A leucine on a strand of the target, a bacterial mRNA interferase, marked the site where tyrosine and leucine side chains of a nanobody binder converged. All structures and binding effects in this ranked series of variants were computed rather than measured.

Target sequence: MGVVAKVRWFDIWLVNLDPTQGSEFQKTRPAVIVSPDEMNRHIRTIIIAPMTSVRREYPTRINLTFQRKKGQIVLDQVRTVGKSRLLKRLGRLSDARARDVADKLTQMFRYA

Starting nanobody sequence: EVQLVESGGGVVQPGGSLRLSCAASGFIKNSDYMYWYRQAAGIERELIASIDSDGTRDYVDSVKGRFTISRDNSENTMYLQMNSLRAEDTGLYYCAALRTTNVFFPGLLYWGQGTLVTVSS

Predicted complex (target, then binder):
């Protein structure tokens, strides 16, 4: 699977989120791909939601366990990143968590 | 702790070849992920090739079939063989190494300083 060729909706990737790419060294973070595959295939940027092990009780956060660690998907911090910031595919959300994410994003951006 | 130094850049004519090297001052482990990026003037760095911990290689479409990434862990060195070079391949070439240490979420990404490749007639 290509590093840049096969970014899929609801995959989890290790991502370089530091503001300045190319510093001496940088810390990475897991993130969920929330952009749809039509965008992922055709546009050089993607939309991600970072993941954190620091829990806060916000309605825009979704609890999960991933690779035996408890954490949250942080939908209040969705952002666009260039594909070059994607380092390693870690896995994929369960269908249940993917549905939770999609439902929450739809609710957050519903007009009216 | 890990330092990466690129070498092998230079001036070459279109259609020519160059081999870039990325030497590490620390040990390169089989579990490390290694990458080549390039940066043209005024543009954010582009990931062009990767080699993962099991040896799987990957490339962006613009270099596929022309560039080959490889690694020699016994020499602590990664390589990029670049064939059929084009003017659009001109830029600074950086190696990078991803080391995951101790925890699921954080990893450390180390960068080299870059080596210049110029493709011109």
């Amino acid at each position: 699977m290509g590093v840049v060729a096969k970014v899929r909706w609801f995959d989890i990737w290790l991502v370089n989120l530091d503001p300045t790419q190319g510093s001496e060294f940088q810390k990475t973070r897991p993130a969920v791909i929330v952009s749809p595959d039509e965008m992922n295939r055709h546009i050089r940027t993607i939309i991600i939601a970072p993941m954190t092990s620091v829990r806060r009780e916000y309605p825009t956060r979704i609890n999960l366990t991933f690779q035996r660690k408890k954490g949250q998907i942080v939908l209040d911090q969705v952002r666009t990143v260039g594909k070059s910031r994607l380092l390693k595919r870690l896995g994929r959300l369960s269908d249940a968590r993917a549905r939770d994410v999609a439902d929450k994003l739809t609710q957050m951006f519903r007009y009216a | 702790e890990v330092q990466l130094v690129e070498s092998g850049g230079g001036v070459v004519q279109p259609g020519g070849s160059l081999r870039l090297s990325c030497a590490a001052s620390g040990f390169i482990k089989n579990s490390d992920y290694m990458y080549w990026y390039r940066q043209a003037a005024g543009i954010e760095r582009e990931l062009i090739a990767s080699i993962d911990s099991d040896g799987t290689r990957d490339y962006v479409d613009s270099v596929k079939g022309r560039f080959t990434i490889s690694r020699d862990n016994s020499e602590n060195t990664m390589y990029l063989q670049m064939n059929s070079l084009r003017a659009e391949d001109t830029g600074l070439y950086y190696c990078a190494a991803l080391r995951t240490t101790n925890v699921f979420f954080p990893g450390l990404l180390y960068w080299g300083q870059g080596t210049l490749v110029t493709v011109s007639s």

Residues were numbered sequentially along each chain, not by an antibody scheme, making that leucine target Leu87. Each variant was made from, and compared with, the best design so far, called the parent.

## Variant 1

With p.Tyr33Gln and p.Gly107Asp, predicted affinity for the target fell. In the parent, Tyr33 in CDR1 lay against target Lys88 and hydrogen-bonded to it, while the backbone of Gly107 in CDR3 bonded to target Thr28. The variant could not be placed reliably, and neither edit could be singled out.

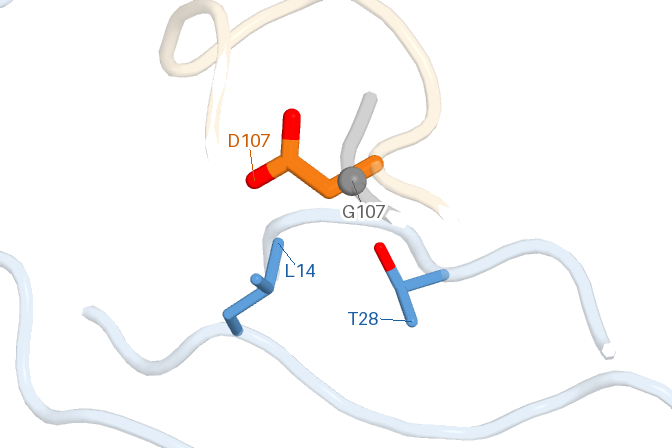
Close-up of p.Gly107Asp, with the old residue gray, the new one orange, and target Leu14 and Thr28 blue. Throughout, dashed lines are the polar contacts of just the one model drawn; the discussion ignores those that don't recur across predictions.

## Variant 2

Carrying p.Phe104Ser and p.Leu109Lys, the binder was predicted to attach far less firmly. In the parent's CDR3, Phe104 rested on target Lys69, and Leu109 on target Asn16 and Leu87. Both edits removed hydrophobic surface, a plausible cause, although the new contacts were uncertain.

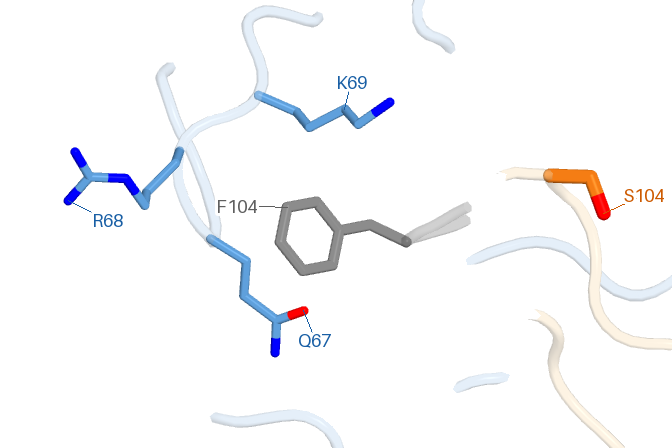
The p.Phe104Ser edit, overlaid on the parent's pose, with target Gln67, Arg68 and Lys69.

## Variant 3

The variant with p.Phe104Asp and p.Leu109Phe was a worse predicted binder than the parent. No dependable complex emerged. Aspartate might have paired with target Lys69, and phenylalanine kept a nonpolar group for target Leu87, but together they apparently failed to replace the original packing.

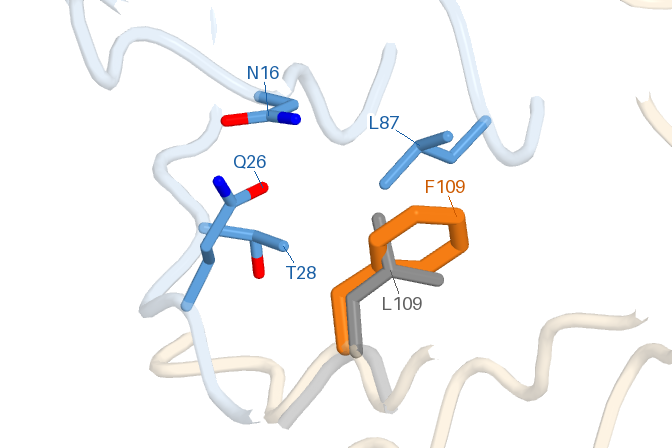
The p.Leu109Phe edit with target Asn16, Gln26, Thr28 and Leu87.

## Variant 4

Following p.Phe104His and p.Tyr110Glu, the nanobody was expected to bind much less tightly. Binder Tyr110 had leaned on target Phe25, a poor partner for a carboxylate, and histidine made the ring facing target Lys69 more polar. Either change could have contributed; the binding geometry was unresolved.

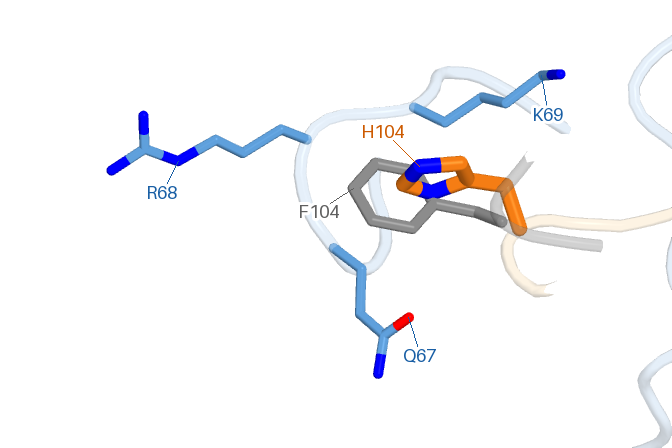
The p.Phe104His edit beside target Gln67, Arg68 and Lys69.

## Variant 5

With p.Tyr35Trp and p.Leu109Gln, computed affinity fell sharply. Both original residues touched target Leu87, and binder Tyr35 also hydrogen-bonded to its backbone. Tryptophan is bulkier and lacks the hydroxyl, while glutamine is polar, so this cluster was probably disrupted, though no reliable model showed how.

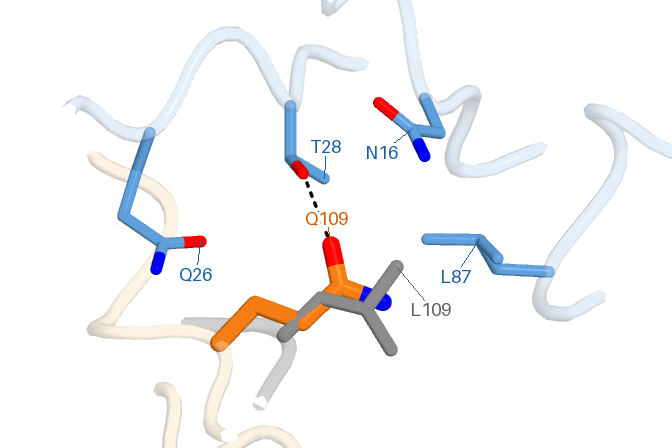
The p.Leu109Gln edit among target Asn16, Gln26, Thr28 and Leu87.

## Variant 6

Carrying p.Leu109Val alone, the binder was predicted to hold the target less firmly. Besides its side-chain packing, binder Leu109 made a main-chain hydrogen bond with target Gln26. The variant's placement was uncertain, but the shorter, β-branched valine may have fallen short of target Asn16 and Leu87.

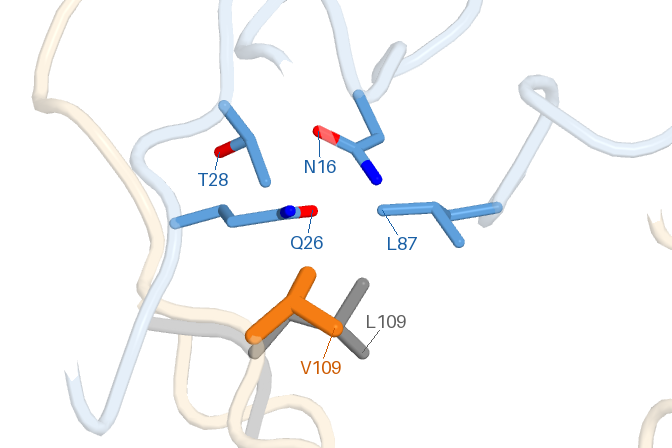
The p.Leu109Val edit with target Asn16, Gln26, Thr28 and Leu87.

## Variant 7

The p.Tyr33Glu variant was a far worse predicted binder than the parent. Although glutamate could in principle form a salt bridge with target Lys88, no convincing complex resulted. This suggested that the tyrosine's nonpolar contact with the lysine mattered more than an opposing charge.

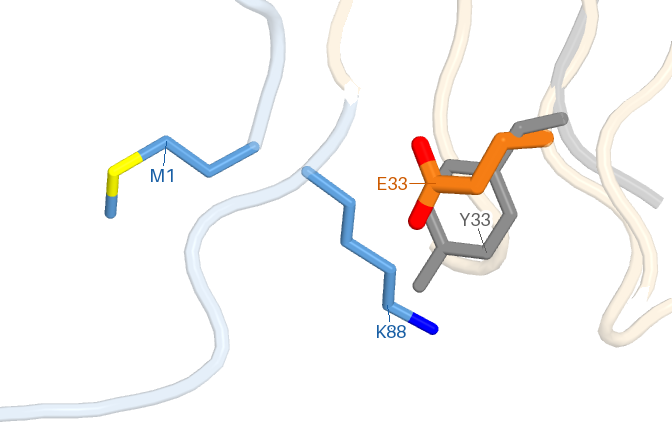
The p.Tyr33Glu edit near target Met1 and Lys88.

## Variant 8

Following p.Tyr35Arg, the nanobody was expected to bind far less tightly. Its position on the target was poorly defined. A flexible, charged arginine presumably could not reproduce the way tyrosine both covered target Leu87 and bonded to its backbone.

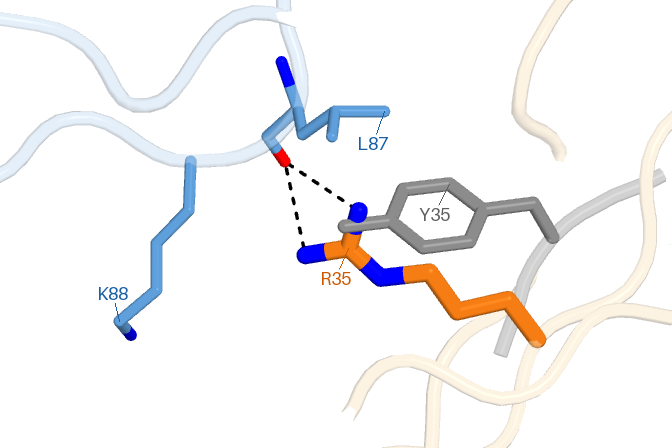
The p.Tyr35Arg edit beside target Leu87 and Lys88.

## Variant 9

With p.Leu98Ser, predicted affinity dropped steeply. Binder Leu98, early in CDR3, had also pressed against target Leu87. A small, polar serine probably left a gap in that hydrophobic cluster, although the model was too uncertain to confirm it. The starting design remained the parent.

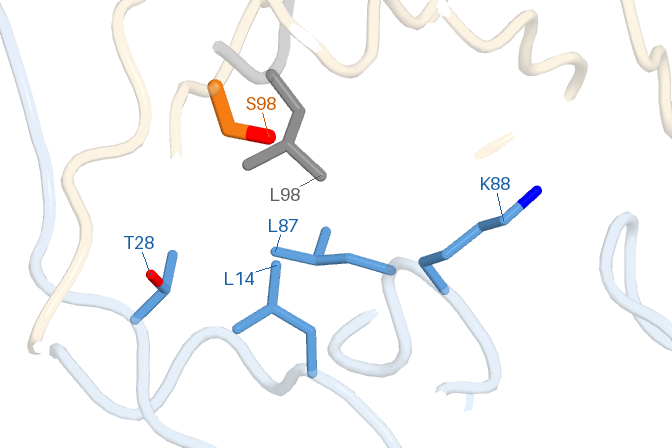
The p.Leu98Ser edit with target Leu14, Thr28, Leu87 and Lys88.

## Variant 10

Carrying p.Thr100Tyr, the binder was predicted to attach far more firmly. Thr100 in CDR3 had only grazed target Leu14. Tyrosine packed against target Leu14, Lys88 and Leu90 and hydrogen-bonded to Gln67, its long ring and polar tip apparently suiting a nonpolar patch with a polar rim. Binder Asn102 and Val103 also gained contacts with target Lys69 and Pro30, respectively. This variant became the parent.

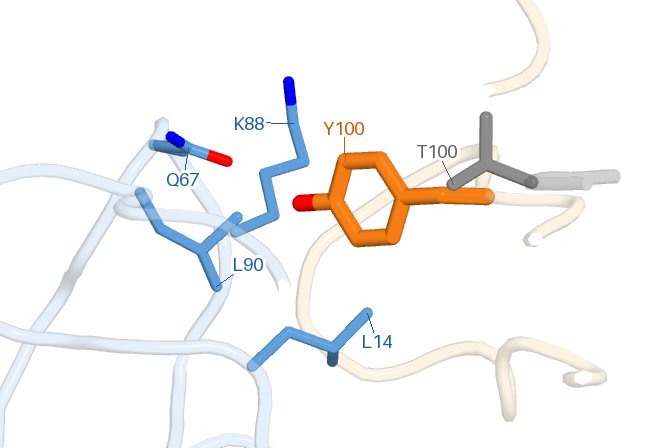
The p.Thr100Tyr edit among target Leu14, Gln67, Lys88 and Leu90.

## Variant 11

The variant with p.Tyr33Leu and p.Tyr59Leu was a better predicted binder than the parent. Binder Leu33 lay against target Lys88 as tyrosine had, consistent with a need for nonpolar contact along the lysine's hydrocarbon stem. In CDR2, Tyr59 had brushed target Val4, whereas Leu59 made no lasting contact. These contacts did not explain the gain, and both edits were carried forward.

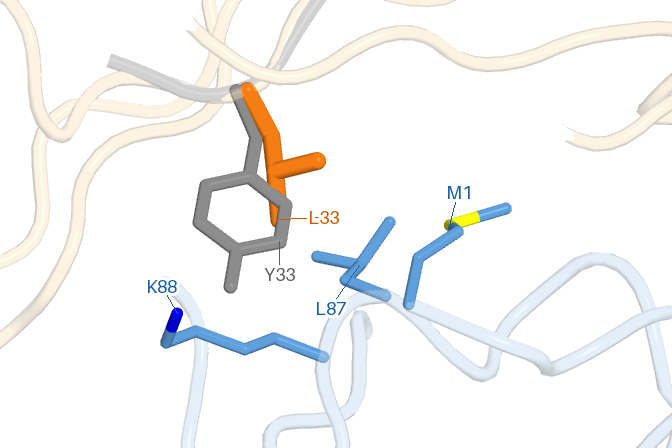
The p.Tyr33Leu edit near target Met1, Leu87 and Lys88.

## Variant 12

Following p.Pro106Asn and p.Gly107Asn, the nanobody was expected to bind much more tightly. Binder residue 106 traded a marginal contact with target Thr28 for one with Lys27, and Asn107 kept glycine's backbone hydrogen bonds to target Thr28. Binder Asp58 regained its packing against target Gly2 and its bond to the Val3 backbone. Binder Tyr100 recovered a bond to target Gln67 that had lapsed in the parent, but lost its packing against Leu14. Replacing proline and glycine may have let the loop settle differently, although neither edit was tested alone. Both were carried forward.

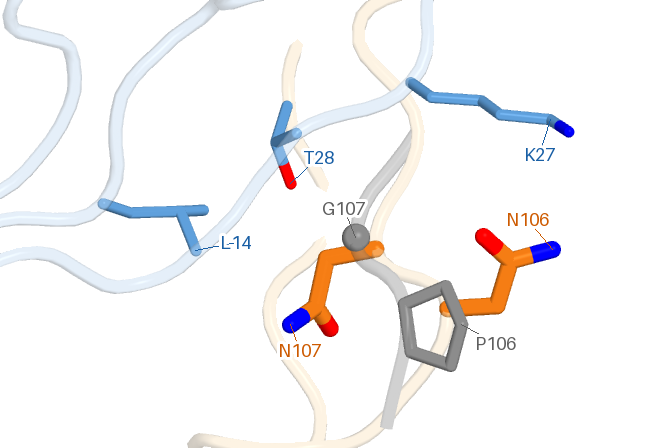
The p.Pro106Asn and p.Gly107Asn edits with target Leu14, Lys27 and Thr28.

## Variant 13

With p.Ser50Gly, computed affinity stayed about where it was. Ser50 in CDR2 had skimmed target Val3, and glycine was similarly peripheral to Met1 and Val3. Gains elsewhere, including binder Val103 against target Gln67 and Leu90, may have offset contacts lost by binder Asp58 and Leu98. The parent was retained.

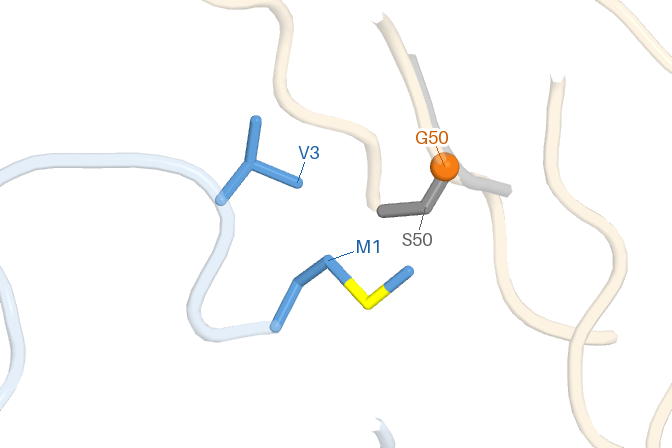
The p.Ser50Gly edit beside target Met1 and Val3.

## Variant 14

Carrying p.Leu109Asp and p.Tyr110Asn, the binder was predicted to attach much less firmly. The original side chains covered target Leu87 and Phe25, respectively. Short, polar replacements probably suited neither hydrophobic surface, though no trustworthy arrangement was obtained.

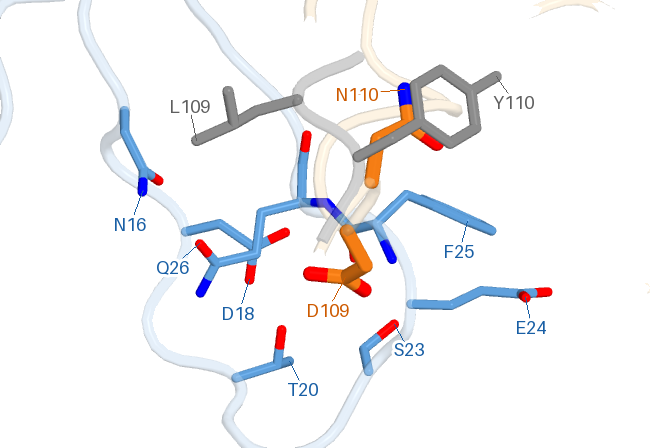
The p.Leu109Asp and p.Tyr110Asn edits, overlaid on the parent's pose, near target Asn16, Glu24, Phe25 and Gln26.

## Variant 15

The variant with p.Leu98Thr and p.Leu109Tyr was a far worse predicted binder than the parent. Binder Leu98 by then sat against target Leu14 and Lys88. Threonine may have underfilled that space while tyrosine crowded target Asn16 and Leu87, but the complex was ill defined and the two effects inseparable.

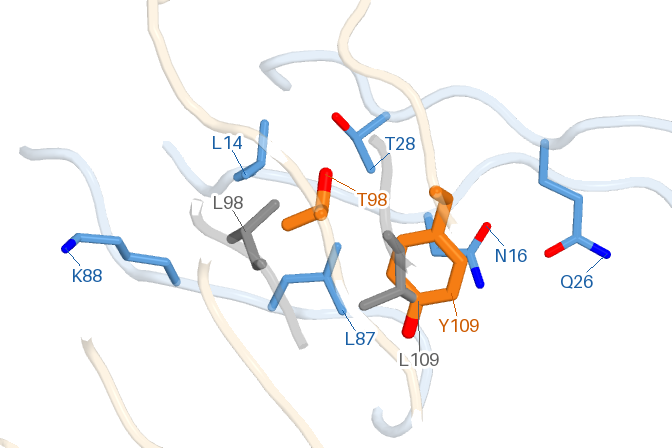
The p.Leu98Thr and p.Leu109Tyr edits near target Leu14, Asn16, Leu87 and Lys88.

## Variant 16

Following p.Leu109Met, the nanobody was expected to bind less tightly. Methionine preserved the main-chain bond with target Gln26 and the contact with Leu87 but no longer packed against Asn16; binder Val103 gained a contact with target Gln67. As with valine, hydrophobicity alone seemed insufficient, pointing to a preference for leucine's shape.

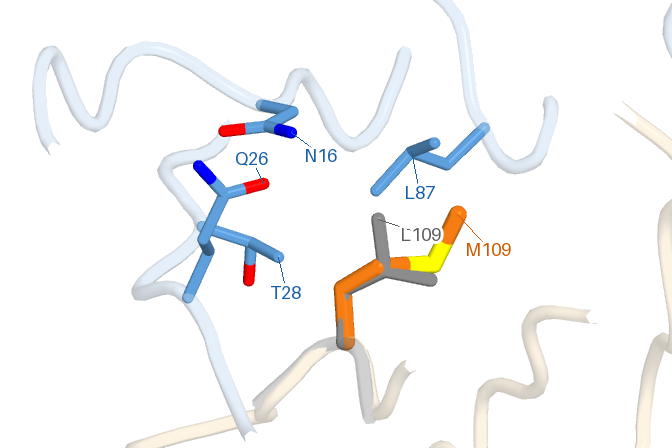
The p.Leu109Met edit among target Asn16, Gln26, Thr28 and Leu87.

## Variant 17

With p.Phe104Trp and p.Leu108Thr, predicted affinity fell. In the parent, Phe104 occupied a pocket lined by target Pro30, Met51, Thr52, Ser53, Lys69 and Gly71. Tryptophan kept those contacts and added a hydrogen bond to the backbone of target Phe66. Binder Thr108 retained leucine's contact with target Phe25 but lost that with Lys27, and binder Asp58 and Asn102 also lost contacts. The losses may have outweighed the new bond, but neither edit could be blamed alone.

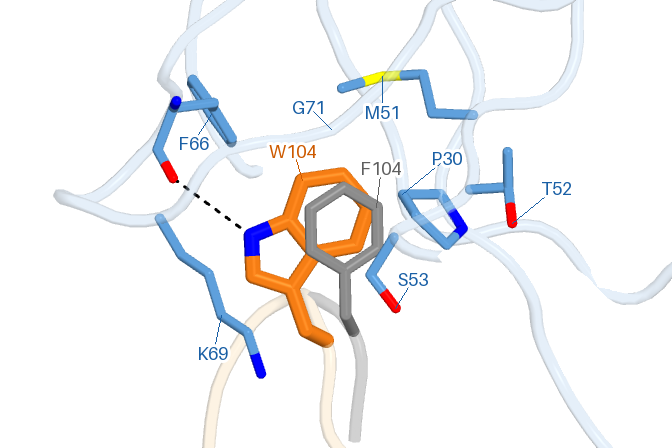
The p.Phe104Trp edit with target Pro30, Met51, Thr52, Ser53, Phe66, Lys69 and Gly71.

## Final design and preferences of the site

Variant 12 ranked best overall, with far stronger predicted binding than the starting design and a confidently modelled interface. It carried p.Tyr33Leu, p.Tyr59Leu, p.Thr100Tyr, p.Pro106Asn and p.Gly107Asn.

Final sequence: EVQLVESGGGVVQPGGSLRLSCAASGFIKNSDLMYWYRQAAGIERELIASIDSDGTRDLVDSVKGRFTISRDNSENTMYLQMNSLRAEDTGLYYCAALRYTNVFFNNLLYWGQGTLVTVSS

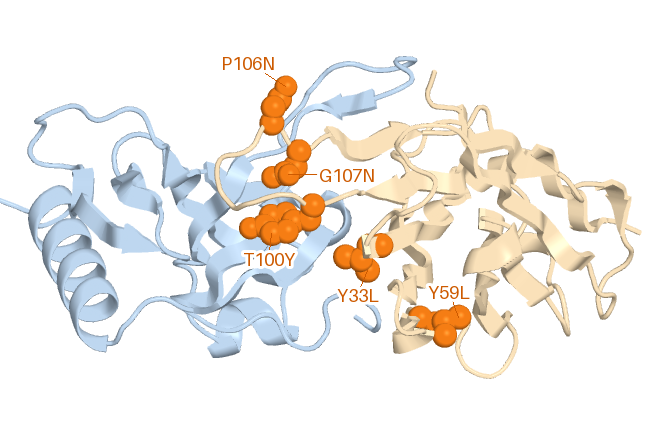
The final complex, with the target pale blue, the binder pale orange, and side chains differing from the start as orange spheres.

The predictions favored a binder that covered target Leu14, Leu87, Lys88 and Leu90 with well-fitted, largely nonpolar side chains: leucine at 98 and 109, leucine or tyrosine at 33, and tyrosine at 35 and 100, where packing came with a hydrogen bond. Along target Glu24 to Thr28, the best model used backbone hydrogen bonds from binder residues 107, 109 and 111. Paired edits gave less direct support to binder Phe104 in its pocket, Leu108 and Tyr110 against target Phe25, and asparagines at 106 and 107.

The predictions disfavored glutamate at binder position 33, arginine at 35, small polar residues at 98, and every variant that replaced Leu109, even conservatively. Despite its lysines, this site appeared to reward close nonpolar fit more than added charge.